# Edits to an antibody Fv against a thioredoxin-like protein

The target was a bacterial thioredoxin-like fold domain-containing protein.

Target sequence: MELLLIRSEPPCRRCQDTVAVLQAVAEALPGRVTVRVVSTEDAECARYGAVLTPMVVVNGKIACAGTVPVRSGLERLVAAELAR

Starting Fv, with heavy and light chains each numbered sequentially: VH: DVQLQESGPSLVKPSQTLSLTCSVTGDSVEDGYWSWIRKFPGNRLEYMGYVDFGGRTYYNPSLKSRISITRDTSKNQYYLDLNSVTTEDTATYYCANLQEAYWGQGTLVTVSA VL: DIVLTQSPATLSVTPGNSVSLSCRASQSVSDLLHWYQQKSHESPRLLIKFADTLESGIPSRFSGSGSGTDFTLSINSVETEDFGMYFCQQSFKLPFTFGGGTKLEIK

Structure prediction before any mutation:
């Protein structure tokens, strides 16, 4: 499973904090969850509309946009997606 | 807790510039997206624009370059200037950060001769 | 601009009954549809974000569903404090836009 972070370049403070949260979630689930970071200029971002950074996508579902995700909420969403 | 508070005149004459200040406490205007939104008589809401963490702006094309949004990071404030107002610009103006769901209490600005 | 059409314009309900409010977008907004409550002389209050995610501190009698163009806000067992205006808002495309609102009033 992949956690997608869409962030600005240079990264904003909320973007930096979000990377840390995503990495913590992935480290708690080694071999099962990975983190990929892309810039808002990447063509992949067009499907997500007007990206307000940071944006976190889990299995095509937007988990947050413009905020730092709460770790426990993200862990719960990730666990639900892994159980499918 | 984060607080946003609008300040400025409640009455502006047609053709003048409407200028508002948003004072932010508990968070920094140097990060995130800081917006102005207005609510017309009759409950229609209009998104006006933002200034972002890099000082970049977005303006609703409906405002035809009449709008300017700026910030002062040393005062932790951001501003709305709306030029050449008419009575149709009478509205309650809100400052907001929509990502965090922060809203000011709103300030009614009446444009009248 | 993406037009959000809310229906009904006014919804009269007896407290204790359940209601559903509709928001339809003129083009897909994916899941980037949010619901606000606004009472007289107050600022908008976020209820539901990303179509179906309950905002922290909002009672569980509120729920949201939908994706793309058709969205629903549901209030299970309406309480007297729930009366007021409800707006949907999209954040898929700039400028962000709001629906025209649904007024929820006591029957």
């Amino acid at each position: 499973m992949e956690l997608l972070l869409i962030r600005s370049e240079p990264p904003c403070r909320r973007c930096q904090d979000t990377v840390a949260v995503l990495q913590a979630v992935a480290e708690a689930l080694p071999g099962r969850v990975t983190v990929r970071v892309v810039s808002t200029e990447d063509a992949e971002c067009a499907r997500y509309g007007a990206v307000l950074t940071p944006m976190v996508v889990v299995n095509g579902k937007i988990a947050c946009a413009g905020t730092v995700p709460v770790r426990s909420g993200l862990e719960r969403l990730v666990a639900a997606e892994l159980a499918r | 807790d984060v607080q946003l508070q609008e300040s400025g005149p409640s009455l502006v004459k047609p053709s003048q510039t409407l200028s508002l200040t948003c004072s932010v406490t508990g968070d920094s205007v140097e990060d995130g997206y800081w917006s102005w939104i207005r609510k017309f008589p009759g409950n229609r809401l209009e998104y006006m624009g933002y200034v972002d963490f890099g000082g970049r702006t977005y303006y609703n094309p409906s405002l035809k370059s009449r709008i300017s949004i700026t910030r002062d990071t040393s005062k932790n404030q951001y501003y709305l200037d709306l030029n050449s107002v008419t009575t149709e610009d009478t509205a309650t103006y809100y400052c907001a950060n929509l990502q965090e769901a922060y809203w000011g209490q709103g300030t009614l600005v009446t444009v009248s001769a | 601009d993406i037009v959000l059409t809310q229906s009904p314009a006014t919804l009269s309900v007896t407290p204790g009954n359940s209601v559903s409010l509709s928001c339809r977008a003129s083009q897909s907004v994916s899941d980037l549809l949010h619901w606000y409550q606004q009472k007289s002389h107050e600022s908008p209050r976020l209820l539901i974000k990303f179509a179906d995610t309950l905002e922290s501190g909002i009672p569980s009698r509120f729920s949201g569903s939908g994706s793309g163009t058709d969205f629903t806000l549901s209030i299970n067992s309406v309480e007297t404090e729930d009366f007021g205006m409800y707006f949907c808002q999209q954040s898929f495309k700039l400028p962000f836009t709001f629906g025209g609102g649904t007024k929820l009033e006591i029957k």

All structures and effects on binding were computed, not measured.

## 1. Heavy D31G

With heavy D31G, the binder was predicted to bind far less strongly than the starting design. In CDR-H1, the aspartate had lain against target R13 and R14, forming hydrogen bonds and a salt bridge with the latter. The mutant could not be placed reliably, possibly because glycine offered these arginines neither charge nor side-chain surface.

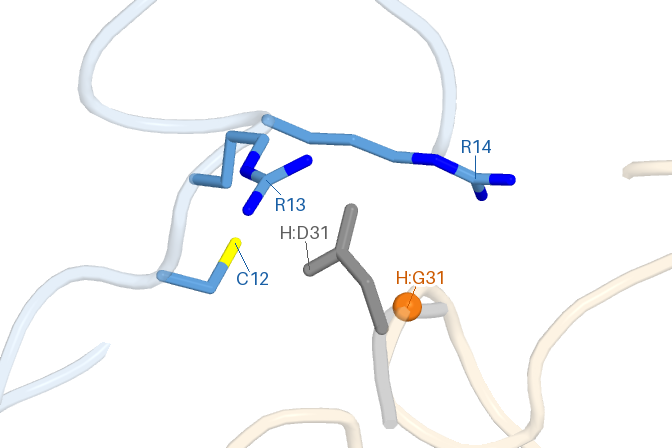
Heavy D31G, with the old side chain in gray, the new residue in orange and target C12, R13 and R14 in blue. Each close-up shows one of several predicted models, with close polar atoms joined by dashes; the discussion ignores those that don't recur across predictions.

## 2. Heavy Y33A

Heavy Y33A greatly reduced predicted binding relative to the running best. This CDR-H1 tyrosine had rested on target L52 and hydrogen-bonded to both the backbone and side chain of target T53. Alanine lacks the ring and hydroxyl for these roles, which may explain why no dependable binding geometry emerged.

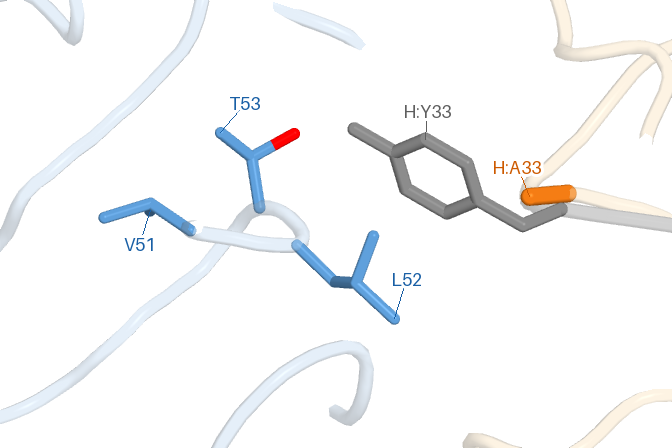
Heavy Y33A, laid onto the earlier pose, with target V51, L52 and T53.

## 3. Heavy E100D

The heavy E100D mutant was expected to bind far more tightly, and it became the running best. The shorter CDR-H3 side chain kept the salt bridge to target R14 and left target T67, which heavy Q99 now touched. Heavy D31 switched its salt bridge from target R14 to R13, and light L32 reached target G49. Pairing both arginines with acids may have supplied the gain.

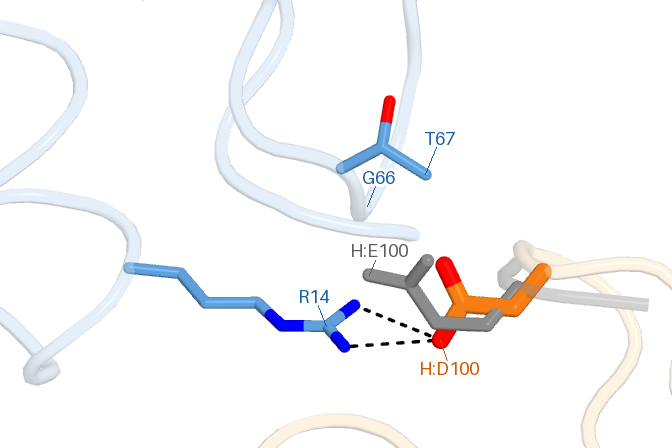
Heavy E100D with target R14, G66 and T67.

## 4. Light D31N

The light D31N mutant was predicted to associate about as readily as the running best and was not retained. The CDR-L1 aspartate had made no stable contact, whereas asparagine hydrogen-bonded to the backbone of target I62. Neighboring light L32 lost target G49 and M55, so gains and losses may have cancelled.

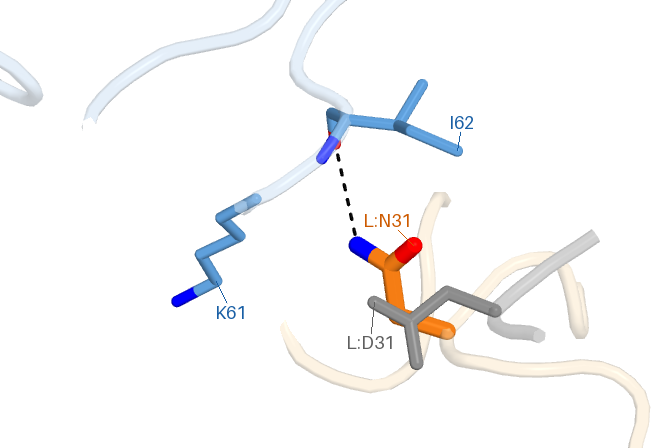
Light D31N with target K61 and I62.

## 5. Heavy D100Q

Heavy D100Q, set against the running best, gave far weaker predicted binding. The salt bridge to target R14 became a hydrogen bond, and contact with target T67 returned. Glutamate and glutamine both reached that threonine yet trailed aspartate, suggesting that a short acid mattered more here than extra packing.

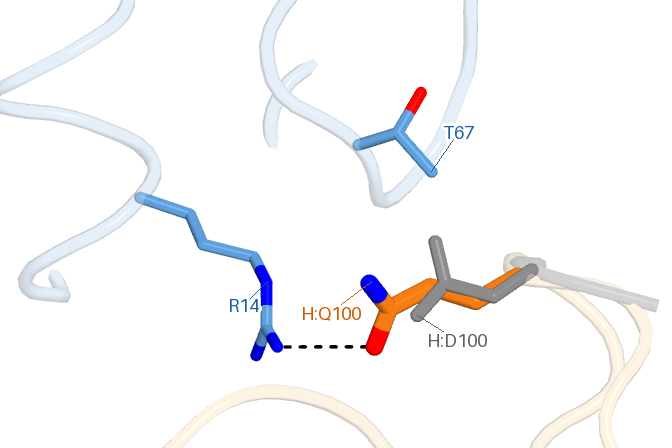
Heavy D100Q with target R14 and T67.

## 6. Heavy Q99H/light F96L

With heavy Q99H/light F96L, the binder was predicted to bind much less strongly than the running best. In CDR-H3, histidine kept target G66, lost T67 and hydrogen-bonded to R14. In CDR-L3, leucine gave up the phenylalanine's contacts with target V51 and L52. Losing this hydrophobic cover was a plausible cost, but neither edit was tested alone.

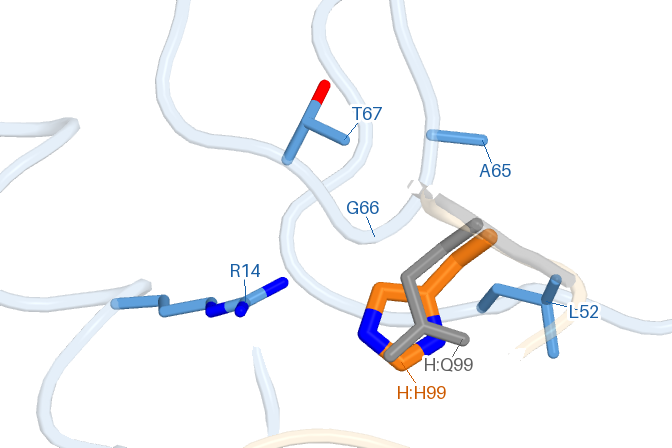
Heavy Q99H with target R14, L52, A65, G66 and T67.

## 7. Light S30L

Light S30L did essentially nothing to predicted binding, and the running best stood. The CDR-L1 serine had only grazed target I62; leucine reached target Y48, while light D31 gained a hydrogen bond to the target I62 backbone. Light L32 again lost target G49 and M55, perhaps offsetting these additions.

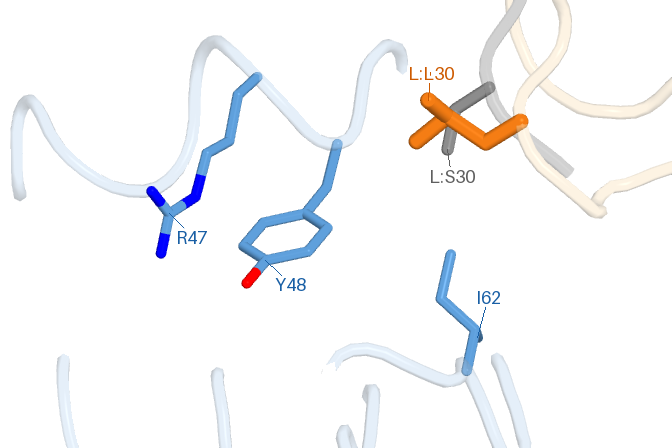
Light S30L with target R47, Y48 and I62.

## 8. Light L32Y

The light L32Y mutant was expected to bind far more weakly than the running best. This CDR-L1 leucine had nestled among target G49, M55 and I62. Tyrosine may have been too bulky for the site, although the modelled complex was too uncertain to show a cause.

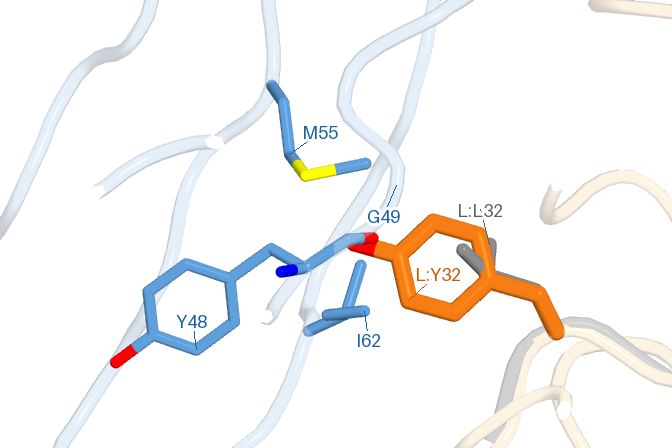
Light L32Y, laid onto the earlier pose, with target Y48, G49, M55 and I62.

## 9. Light F92I/F96L

The light F92I/F96L mutant was predicted to associate much less readily than the running best. In CDR-L3, light F92 had covered target Y48 and G49, and light F96 had covered target V51 and L52. No reliable complex was obtained. Smaller aliphatic side chains probably could not replace the broad aromatic faces, though the share of each edit remained unknown.

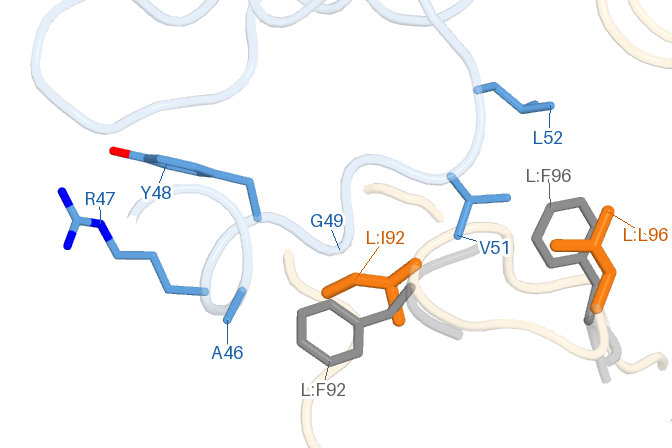
Light F92I/F96L with target A46, R47, Y48, G49, V51 and L52.

## 10. Light S30D/F96L

Light S30D/F96L, against the running best, gave far weaker computed binding. The edits put a charge where serine had brushed hydrophobic target I62 and removed the ring beside target V51 and L52, leaving the binder's placement uncertain. All three mutants containing light F96L fared badly, which cast suspicion on that edit without isolating it.

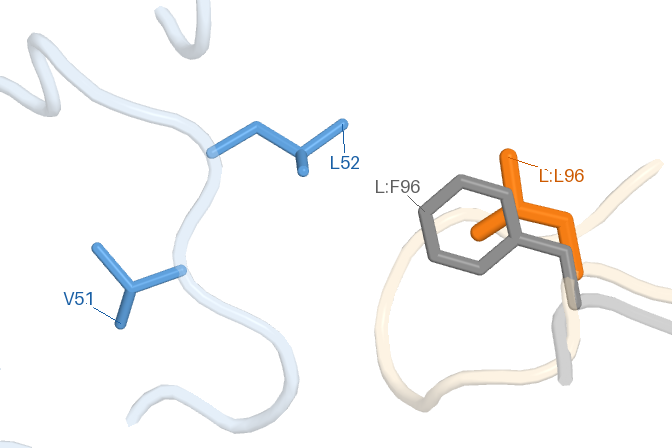
Light F96L with target V51 and L52.

## 11. Heavy R56K

With heavy R56K, the binder was predicted to bind about as strongly as the running best, which was kept. The CDR-H2 arginine had made only marginal contact with target S8, and lysine found no lasting partner. This was consistent with a peripheral position tolerating an exchange that preserved charge.

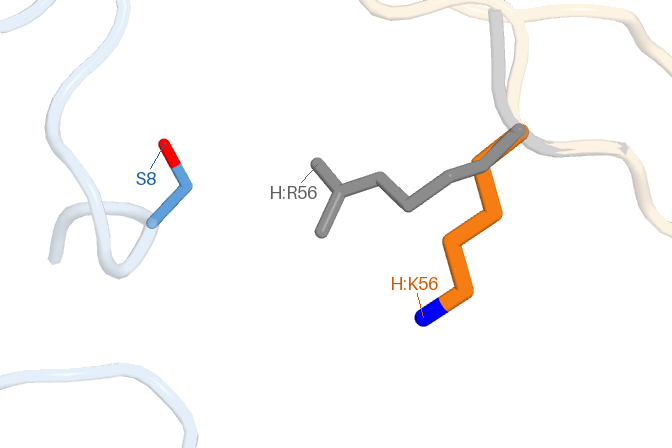
Heavy R56K with target S8.

## 12. Heavy G32D

Heavy G32D sharply reduced predicted binding relative to the running best. The CDR-H1 glycine had no persistent contact, whereas aspartate lay against target R14 and formed a salt bridge with it. Heavy D31 stopped packing against target R13, but the contacts did not readily explain so large a loss. The loop may have needed glycine's flexibility, or the added acid may have repelled its acidic neighbors.

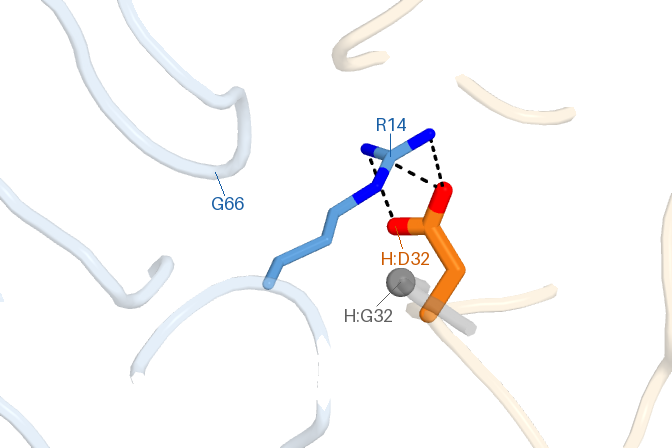
Heavy G32D with target R14 and G66.

## 13. Light S30L/D31N

The light S30L/D31N mutant was expected to bind more tightly and became the running best, retaining heavy E100D. Where serine and aspartate had contributed little, leucine now contacted target Y48 and I62, and asparagine lay against target I62 and hydrogen-bonded to its backbone. Light L32 still lost target G49 and M55. Each edit had been neutral alone, and only together did these two residues pack against target I62, which may explain their joint benefit.

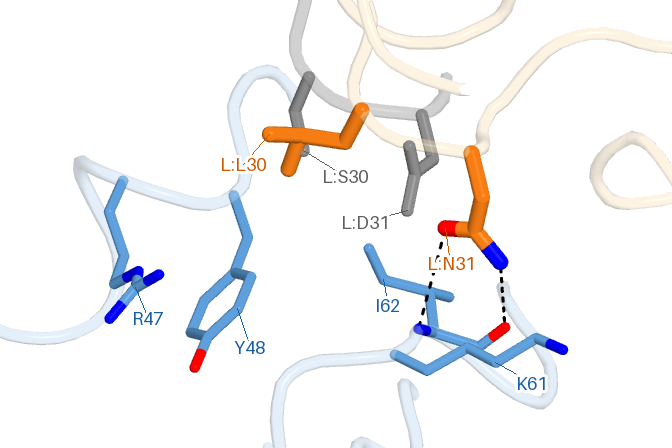
Light S30L/D31N with target R47, Y48, K61 and I62.

## 14. Light N31V/L32I

The light N31V/L32I mutant was predicted to associate far less readily than the new running best. Valine lost the asparagine's hydrogen bond and packing with target I62, although isoleucine still touched that residue. The binder shifted, and light F50 lost target I62 and A63; new polar contacts from the heavy chain evidently did not compensate. The missing amide or the adjacent β-branched side chains could have been responsible.

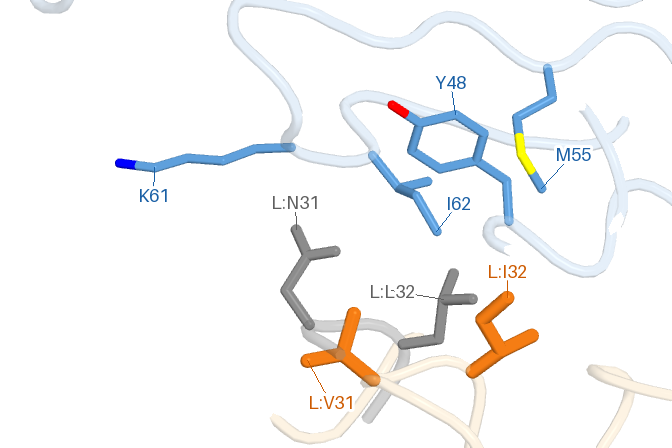
Light N31V/L32I with target Y48, M55, K61 and I62.

## 15. Heavy N97D

Heavy N97D, against the running best, gave roughly equivalent predicted binding and was not carried forward. The CDR-H3 asparagine had scarcely reached target R14. Aspartate formed a salt bridge with that arginine, while heavy D31 lost its packing there. With heavy D27 and D100 already paired to it, another acid probably had little to add.

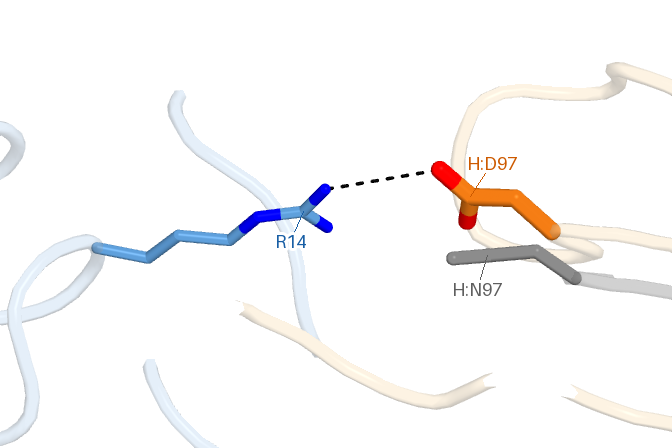
Heavy N97D with target R14.

## 16. Heavy F53Q/light N31F

With heavy F53Q/light N31F, the binder was predicted to bind far less strongly than the running best. The CDR-H2 phenylalanine had rested against target S8 and C12; glutamine kept C12 and hydrogen-bonded to S8 and the P10 backbone. Light F31 lost the asparagine's hold on target I62. The pose moved, and heavy Y33 lost its bond to the target T53 backbone. Either edit could have caused the decline.

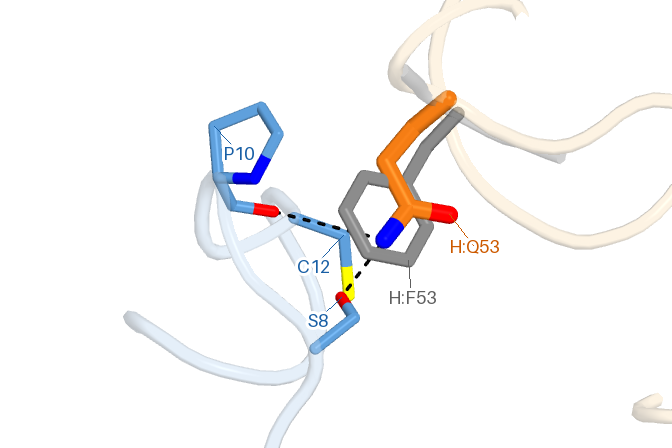
Heavy F53Q, with the old binder laid onto the new pose, beside target S8, P10 and C12.

## Final design and target preferences

The best design combined heavy E100D with light S30L/D31N. Its interface was modelled with confidence, and it was predicted to bind far more strongly than the starting Fv.

Final sequence: VH: DVQLQESGPSLVKPSQTLSLTCSVTGDSVEDGYWSWIRKFPGNRLEYMGYVDFGGRTYYNPSLKSRISITRDTSKNQYYLDLNSVTTEDTATYYCANLQDAYWGQGTLVTVSA VL: DIVLTQSPATLSVTPGNSVSLSCRASQSVLNLLHWYQQKSHESPRLLIKFADTLESGIPSRFSGSGSGTDFTLSINSVETEDFGMYFCQQSFKLPFTFGGGTKLEIK

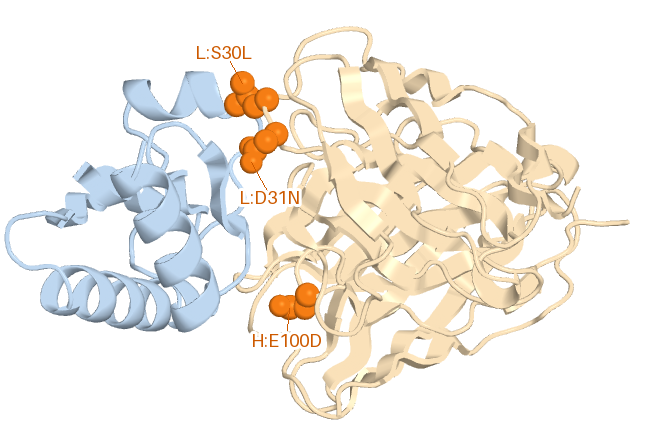
The whole final complex, with the target in pale blue, the binder in pale orange and side chains differing from the start as orange spheres.

The predictions favored acids facing target R13 and R14, supplied by heavy D27, D31 and D100, with aspartate preferred to glutamate or glutamine at the last position. Further acids nearby were neutral at heavy 97 and strongly unfavorable at heavy 32, despite forming salt bridges.

Around target L52 and T53, the models favored the ring and hydroxyl of heavy Y33. Around target Y48 and I62, they favored light L30 and N31 together, pairing a hydrophobic side chain with an amide that bonded to the backbone, and leucine over tyrosine at light 32. They also supported keeping the aromatic rings of heavy F53 and light F92 and F96, and avoiding hydrophobic residues at light 31, although this evidence came only from combined edits.